The target is Trafficking protein particle complex subunit 2-like protein from Plasmodiophoridae.

Target sequence: MAGEETVIACLAVLGNQPTHNPLFVRVFGERDALQFHYFVHCAVDIIEEKVQSSRGVSPAPFDKYLGYLCPIDEYKVYGYMTVSDIKFIVVVQDVFVRDSDMKGLFRWLHNLYVDTLMNPFAEPGKPITSRRFCGEVDKVIGSHENILRTRIDNASSP

Starting binder sequence: SIEKAKIYLEKLIEYLEELKKTGKLIAYDPDGDEIFRLEKSDPDFDERFEKAIKARLQFVKDEILQ

The predicted pose of the binder on its target:
């Protein structure tokens, strides 16, 4: 396991309009953090385009899971947006990934986000620096990394 | 979840009780730095108080109960 590149390359949590300020950005493995901050920035633009387009089409119920947003280099970008316009972005390697696994990951991350704001006067638009949040993110990512690898192994089996 | 909403609102009520008792609502982060302050003596108290409560109740509705 040591030295092997992870399937999950990056996780980001971004604030609401108009600033979309980064609340949390974590780059996994031996990857260039500056590069992935740029990828996250691009993903926010795509989310905004997708949300703007859907507002003119239907009053249908809001679906937080946005799914696959775009390819970028050798990666795939997935998105999720809360009712409060907080955005979660996960960048993964270009491999088979089930939507149900990604939905599970985003729901876990959303729950962790809510837990960090259980103090009513902790402000939602500020960067998340909690050691507890960081530790829980590592646990959730590790667990989902194992699930994603299992899917890949099973897909290559006869 | 309903349980998380209950815990959140109980904490909010504790802050409101302190505001009633002392005339001040002051919140600190884990490092001890002040992150929010509201005092009954503030000239814009009524507006700020209504705004603050409304935002926290909306947060419960939008994020915790979902």
């Amino acid at each position: 396991m040591a030295g092997e590149e992870t399937v999950i390359a990056c996780l980001a949590v971004l604030g609401n309009q108009p600033t979309h300020n980064p609340l949390f950005v974590r780059v996994f493995g031996e990857r260039d953090a500056l590069q992935f901050h740029y990828f996250v920035h691009c993903a926010v633009d795509i989310i905004e385009e997708k949300v703007q387009s859907s507002r003119g089409v239907s009053p249908a119920p809001f679906d937080k899971y946005l799914g696959y947003l775009c390819p970028i280099d050798e990666y795939k970008v997935y998105g999720y947006m809360t009712v409060s316009d907080i955005k979660f972005i996960v960048v993964v390697q270009d491999v088979f990934v089930r939507d149900s696994d990604m939905k599970g990951l985003f729901r876990w991350l959303h729950n962790l986000y809510v837990d960090t704001l259980m103090n009513p006067f902790a402000e939602p638009g500020k960067p998340i620096t909690s050691r507890r949040f960081c530790g829980e993110v590592d646990k959730v990512i590790g667990s989902h990394e194992n699930i994603l690898r299992t899917r890949i192994d099973n897909a290559s089996s006869p | 979840s309903i349980e998380k909403a209950k815990i959140y609102l109980e904490k909010l009520i504790e802050y409101l009780e302190e505001l009633k008792k002392t005339g001040k609502l002051i919140a600190y982060d884990p490092d001890g730095d002040e992150i929010f302050r509201l005092e009954k003596s503030d000239p814009d108290f009524d507006e700020r108080f209504e705004k603050a409560i409304k935002a926290r109740l909306q947060f419960v509705k939008d994020e915790i109960l979902q």

All structures and effects described here come from computation, and none has been measured experimentally.

## Candidate 1: K4R/E10K

What happens when K4R/E10K exchanges one positive side chain for another and reverses a negative charge in the binder's first helix?

Prediction: Binding is expected to stay about the same. Neither design can be placed reliably on the target, so there are no contacts to compare. The starting design remains the parent, the best design so far, on which each new candidate is built.

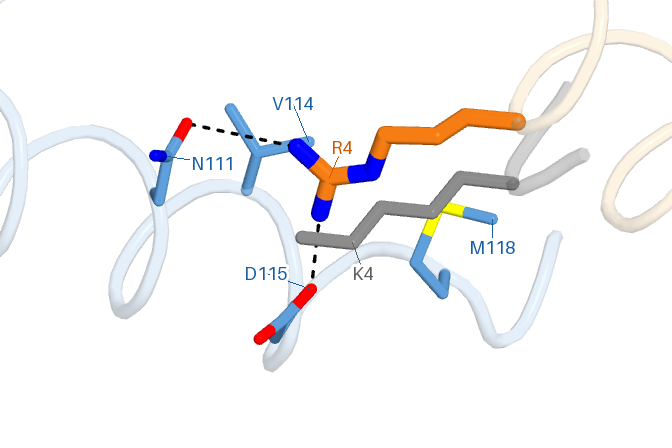
K4R with target Asn111, Val114, Asp115 and Met118, showing the old side chain in gray, the new one in orange and target residues in blue. These views use one predicted model apiece and draw its polar contacts as dashes; the discussion ignores those that don't recur across predictions.

## Candidate 2: K11Y

What does K11Y do, putting an aromatic ring in place of a flexible, charged side chain in helix 1?

Prediction: It is predicted to diminish binding. The position may prefer charge or flexibility, though the docking is too uncertain to show why.

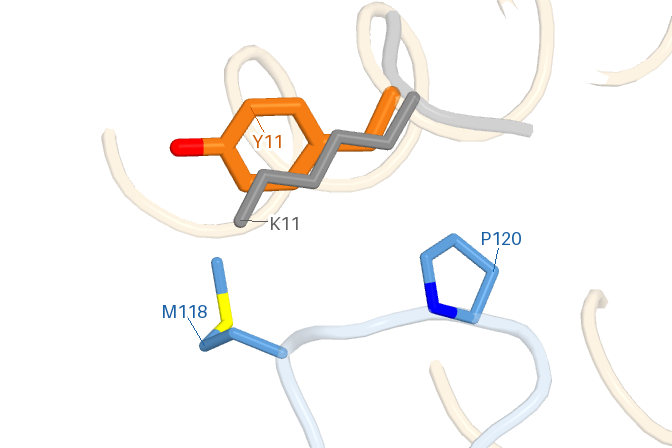
K11Y with target Met118 and Pro120.

## Candidate 3: F49Y

Does it matter if F49Y adds a hydroxyl to a ring in helix 2?

Prediction: The modelled interaction is essentially unchanged. The hydroxyl seems tolerated, but the binder still has no settled position, and the parent is kept.

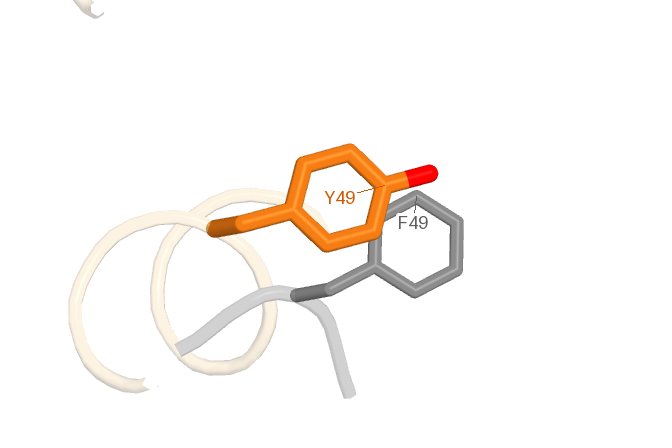
F49Y, with no target residue near enough to draw.

## Candidate 4: F59S

How does the binder fare when F59S trades a helix 2 ring for a small polar group?

Prediction: It is predicted to bind worse. Lost hydrophobic surface is a plausible cause, although no dependable contacts confirm it.

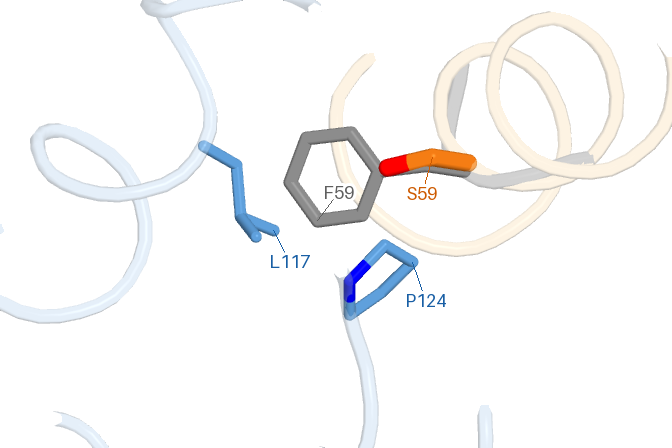
F59S with target Leu117 and Pro124, the old binder overlaid on the new pose.

## Candidate 5: L12M/F59Y

What about L12M/F59Y, which puts an unbranched side chain in helix 1 and a hydroxyl on the ring at position 59?

Prediction: The modelled interaction gets weaker. With two substitutions and no trustworthy placement, the loss cannot be assigned to either.

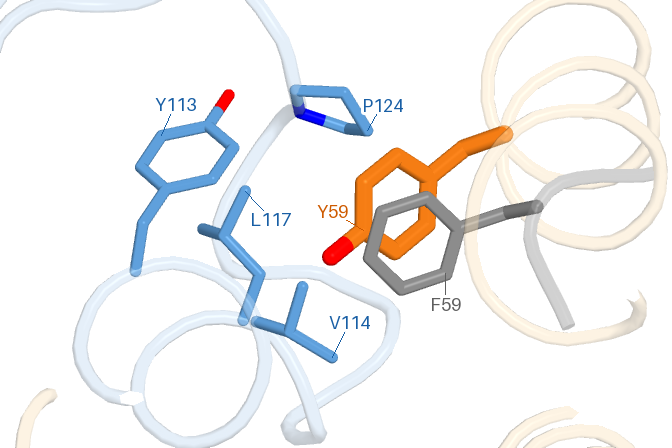
F59Y with target Tyr113, Val114, Leu117 and Pro124.

## Candidate 6: E63F

What follows when E63F replaces an acid near the end of helix 2 with a large hydrophobic ring?

Prediction: This candidate is expected to be a weaker binder. Added bulk or lost polarity could be responsible, and the uncertain complex cannot distinguish them.

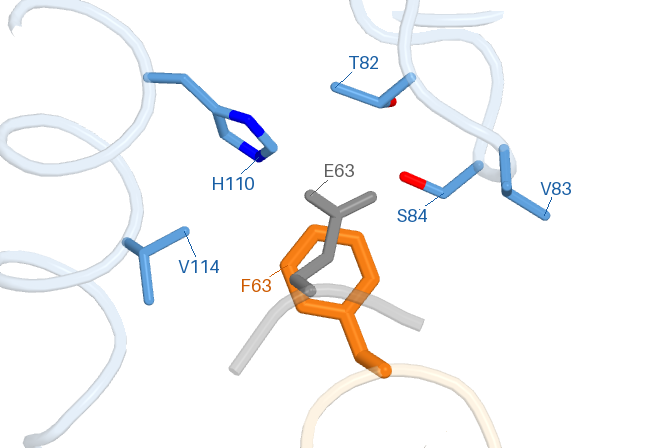
E63F with target Val83, Ser84, His110 and Val114.

## Candidate 7: Y28F/E63M

How does Y28F/E63M compare, removing a hydroxyl in strand 1 and placing a flexible, nonpolar methionine at position 63?

Prediction: The pair is predicted to diminish binding. Contacts remain unresolved, and either substitution could account for the decline.

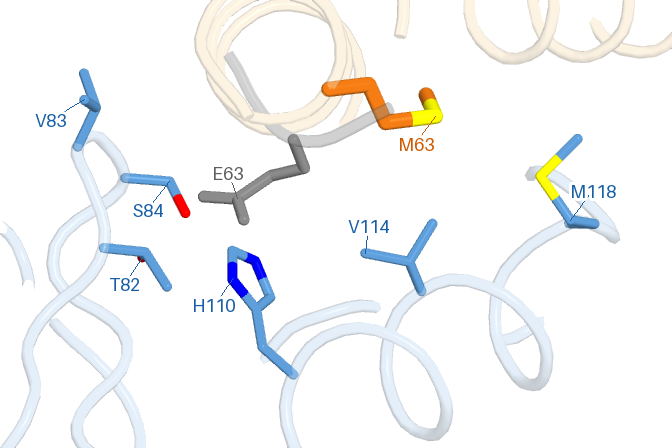
E63M with target Val83, Ser84, His110, Val114 and Met118.

## Candidate 8: E63V

And what of E63V, with a small, branched side chain at the same site?

Prediction: It is predicted to bind worse, again without a clear docking arrangement. Nonpolar residues of differing size have now appeared here in unfavorable candidates, suggesting that the lost acid matters more than bulk.

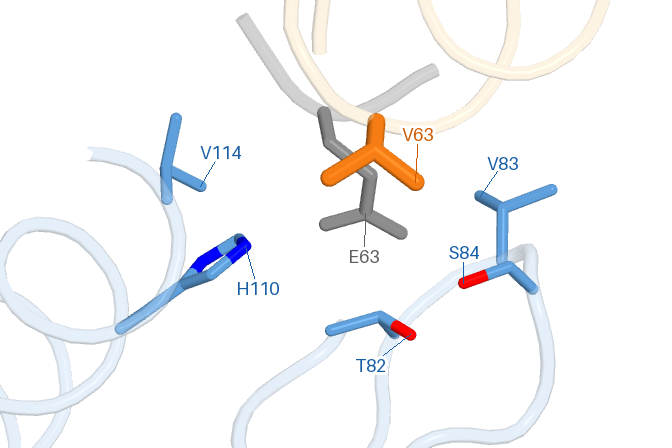
E63V with target Val83, Ser84, His110 and Val114.

## Candidate 9: Y8K/Q66W

What if Y8K/Q66W swaps a helix 1 ring for lysine and puts tryptophan at the binder's C-terminus?

Prediction: A weaker binder is expected. No reliable contacts explain this or separate the two substitutions. The starting design is still the parent.

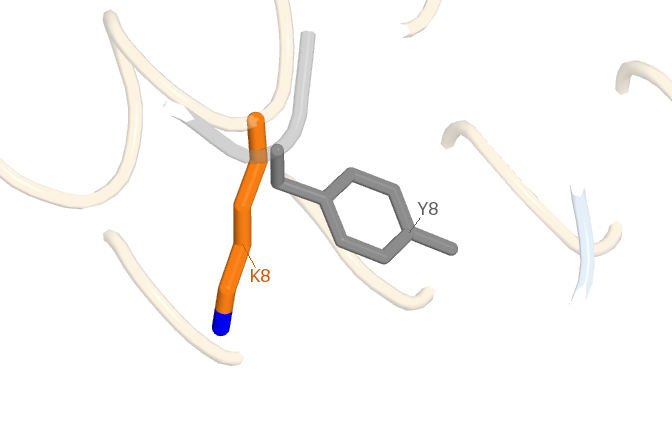
Y8K, with the old binder overlaid on the new pose and no target residue within drawing range.

## Candidate 10: A55R/E63D

What comes of A55R/E63D, which adds a long positive side chain to helix 2 and shortens the acid at position 63 by one carbon?

Prediction: The pair is predicted to boost binding, and this candidate becomes the parent. The binder now takes up a well-defined position, with its Asp63 hydrogen bonding to target Ser84 and His110. A short carboxylate may suit these polar partners, whereas the phenylalanine, methionine and valine side chains tried earlier offer no comparable bonds. Binder Arg55 makes no consistent target contact, but the substitutions arrive together, so neither earns sole credit.

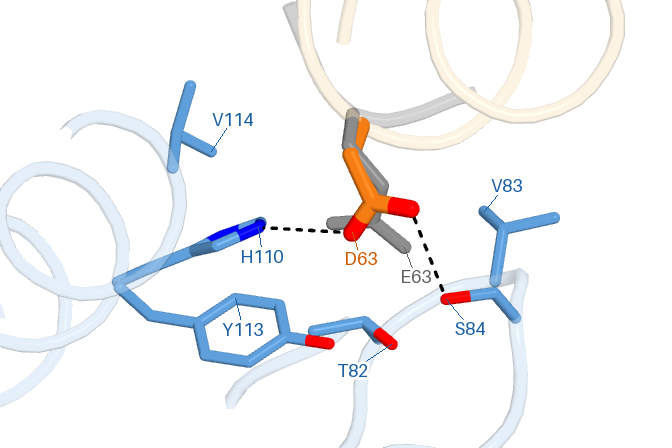
E63D with target Thr82, Val83, Ser84, His110, Tyr113 and Val114.

## Candidate 11: D33E

What is the effect of D33E, which lengthens an acid in a binder loop by one carbon?

Prediction: The modelled interaction gets much weaker. Binder Asp33 has no persistent contact with the target, yet with glutamate the docking becomes uncertain. The contacts do not explain this. Aspartate often stabilizes turns, so an altered loop shape is one possibility.

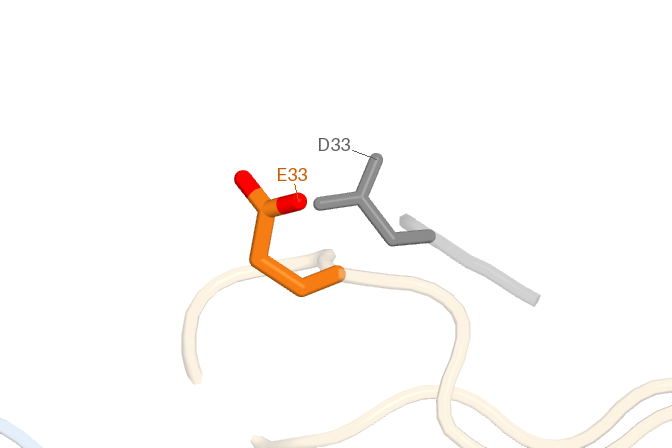
D33E, with no target residue close enough to show.

## Candidate 12: L12T

How does helix 1 respond to L12T, from leucine to the smaller, more polar threonine?

Prediction: This candidate is predicted to bind far worse. In the parent, Leu12 rests against target Pro120 and Phe121, while the threonine version has no dependable placement. Threonine probably covers these nonpolar rings less well, and it is also less favorable in a helix. The earlier methionine candidate is consistent with a preference for leucine's shape, though it carries a second substitution.

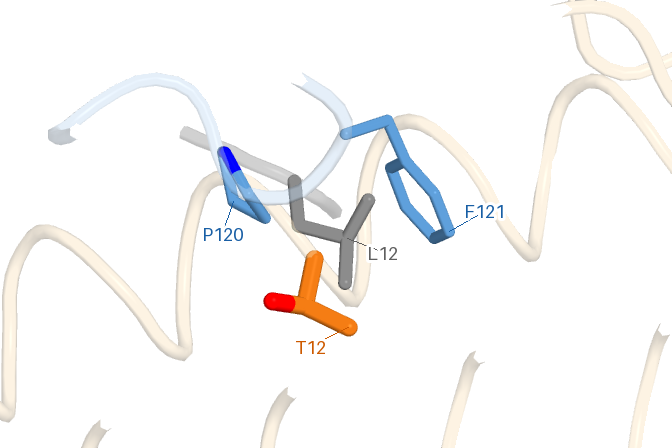
L12T with target Pro120 and Phe121.

## Candidate 13: F36I

What changes when F36I replaces a ring in strand 2 with a branched hydrophobic side chain?

Prediction: It is predicted to diminish binding. Both the old and new side chains touch target Phe121, and binder Ile35 now does too. Phenylalanine may simply fit the target's ring better, a reminder that gaining a contact need not improve an interface.

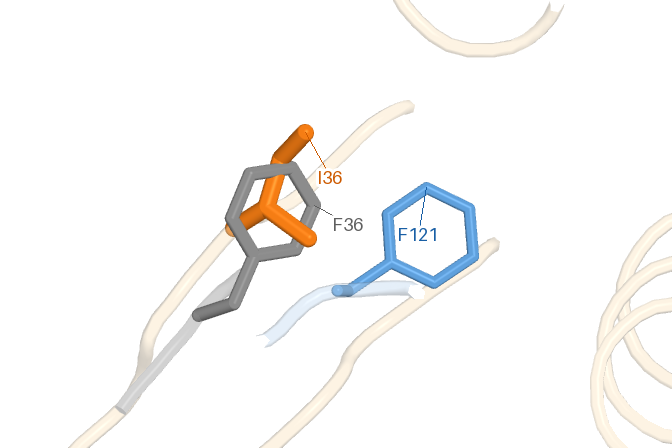
F36I with target Phe121.

## Candidate 14: L25E/Y28F

Where does L25E/Y28F lead, introducing an acid and removing a hydroxyl in strand 1?

Prediction: This is expected to be a much weaker binder. The parent's Leu25 lies against target Phe121, and its Tyr28 hydrogen bonds through the backbone to target Asn119. After the substitutions, the complex is no longer well defined. Phenylalanine retains the backbone groups, so a charge beside the target's nonpolar ring is the likelier culprit, but neither change is tested alone.

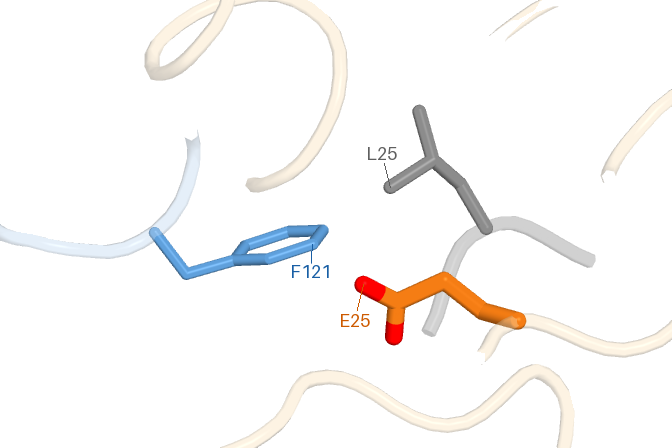
L25E with target Phe121.

## Candidate 15: K11R

What does K11R bring to helix 1, keeping the positive charge but spreading it over a guanidinium group?

Prediction: The modelled interaction gets stronger, and K11R joins A55R/E63D in the parent. Like the lysine, binder Arg11 leans on target Pro120, but it adds a hydrogen bond to the backbone of target Met118. Arginine's reach and multiple donors probably make this bond easier to form than it is for lysine or the stiffer tyrosine tried earlier.

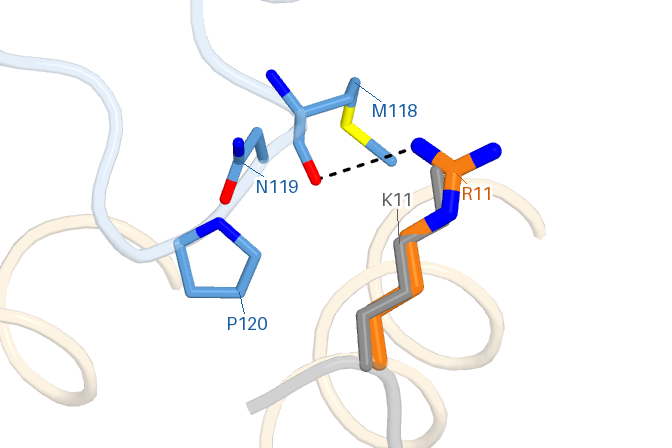
K11R with target Met118, Asn119 and Pro120.

## Candidate 16: R56A

What happens when R56A cuts a long, charged side chain in helix 2 back to a methyl group?

Prediction: It is predicted to boost binding greatly, and the substitution is kept. In the parent, Arg56 hydrogen bonds to the backbone of target Pro120 and presses against both Pro120 and Phe121. Ala56 only grazes that proline.

Elsewhere, new packing appears between binder Tyr15 and target Asn119, binder Ile35 and target Ala122, and binder Ala52 and target Phe121. Meanwhile, binder Gln66 loses its hydrogen bonds to target His110 and Asn111, along with its packing against His110. The bulky arginine may have prevented a closer fit around the target loop, one worth more than the bonds given up.

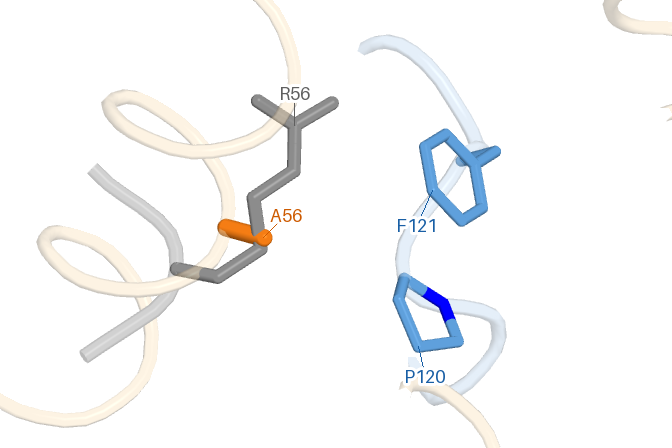
R56A with target Pro120 and Phe121.

## The resulting design

The best design overall is candidate 16, carrying K11R/A55R/R56A/E63D. It is predicted to bind far better than the starting design, and its interface is modelled with confidence.

Final binder sequence: SIEKAKIYLERLIEYLEELKKTGKLIAYDPDGDEIFRLEKSDPDFDERFEKAIKRALQFVKDDILQ

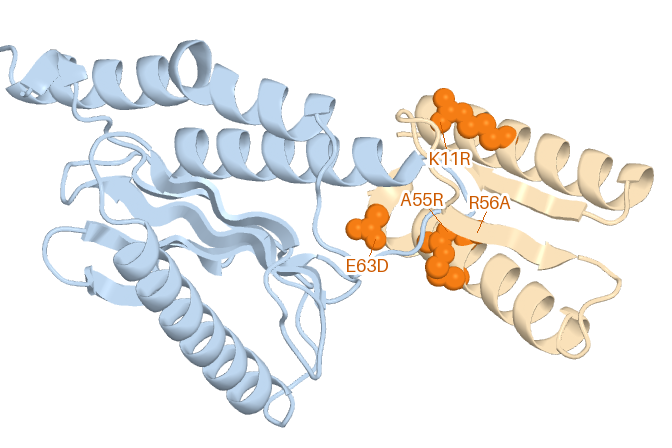
The whole final complex, with the target in pale blue, the binder in pale orange and side chains that differ from the start as orange spheres.

## What this target wants from a binder

The predictions favor a largely hydrophobic cradle for the target loop around Pro120 and Phe121. Binder Leu12 and Tyr15 touch both residues, while Leu25, Phe36 and Ala52 gather around the phenylalanine and Ile35 meets target Ala122. Hydrogen bond donors line this cradle: binder Tyr15 bonds to target Asn119, and binder Arg11 and Arg55 reach the backbones of target Met118 and Pro120, respectively. Arg55 thus takes on the partner that Arg56 had, while position 56 does better with a small side chain.

Along the adjoining target helix, the model uses mostly nonpolar packing. Binder Phe59 covers target Val114 and Leu117, and binder Lys4, Ile7 and Tyr8 surround target Met118, with Lys4 also forming a salt bridge to target Asp115. Near the binder's C-terminus, a short acid at position 63 appears to suit target Ser84 and His110, while binder Asp62 and Gln66 lie against target Val83.

The predictions argue against nonpolar residues at binder position 63, tyrosine at 11, a bulky arginine at 56, small polar residues at 12 or 59, loss of the ring at 36 and, less certainly, an acid at 25. They also favor keeping binder Asp33, where even a conservative substitution is costly despite the lack of a lasting target contact.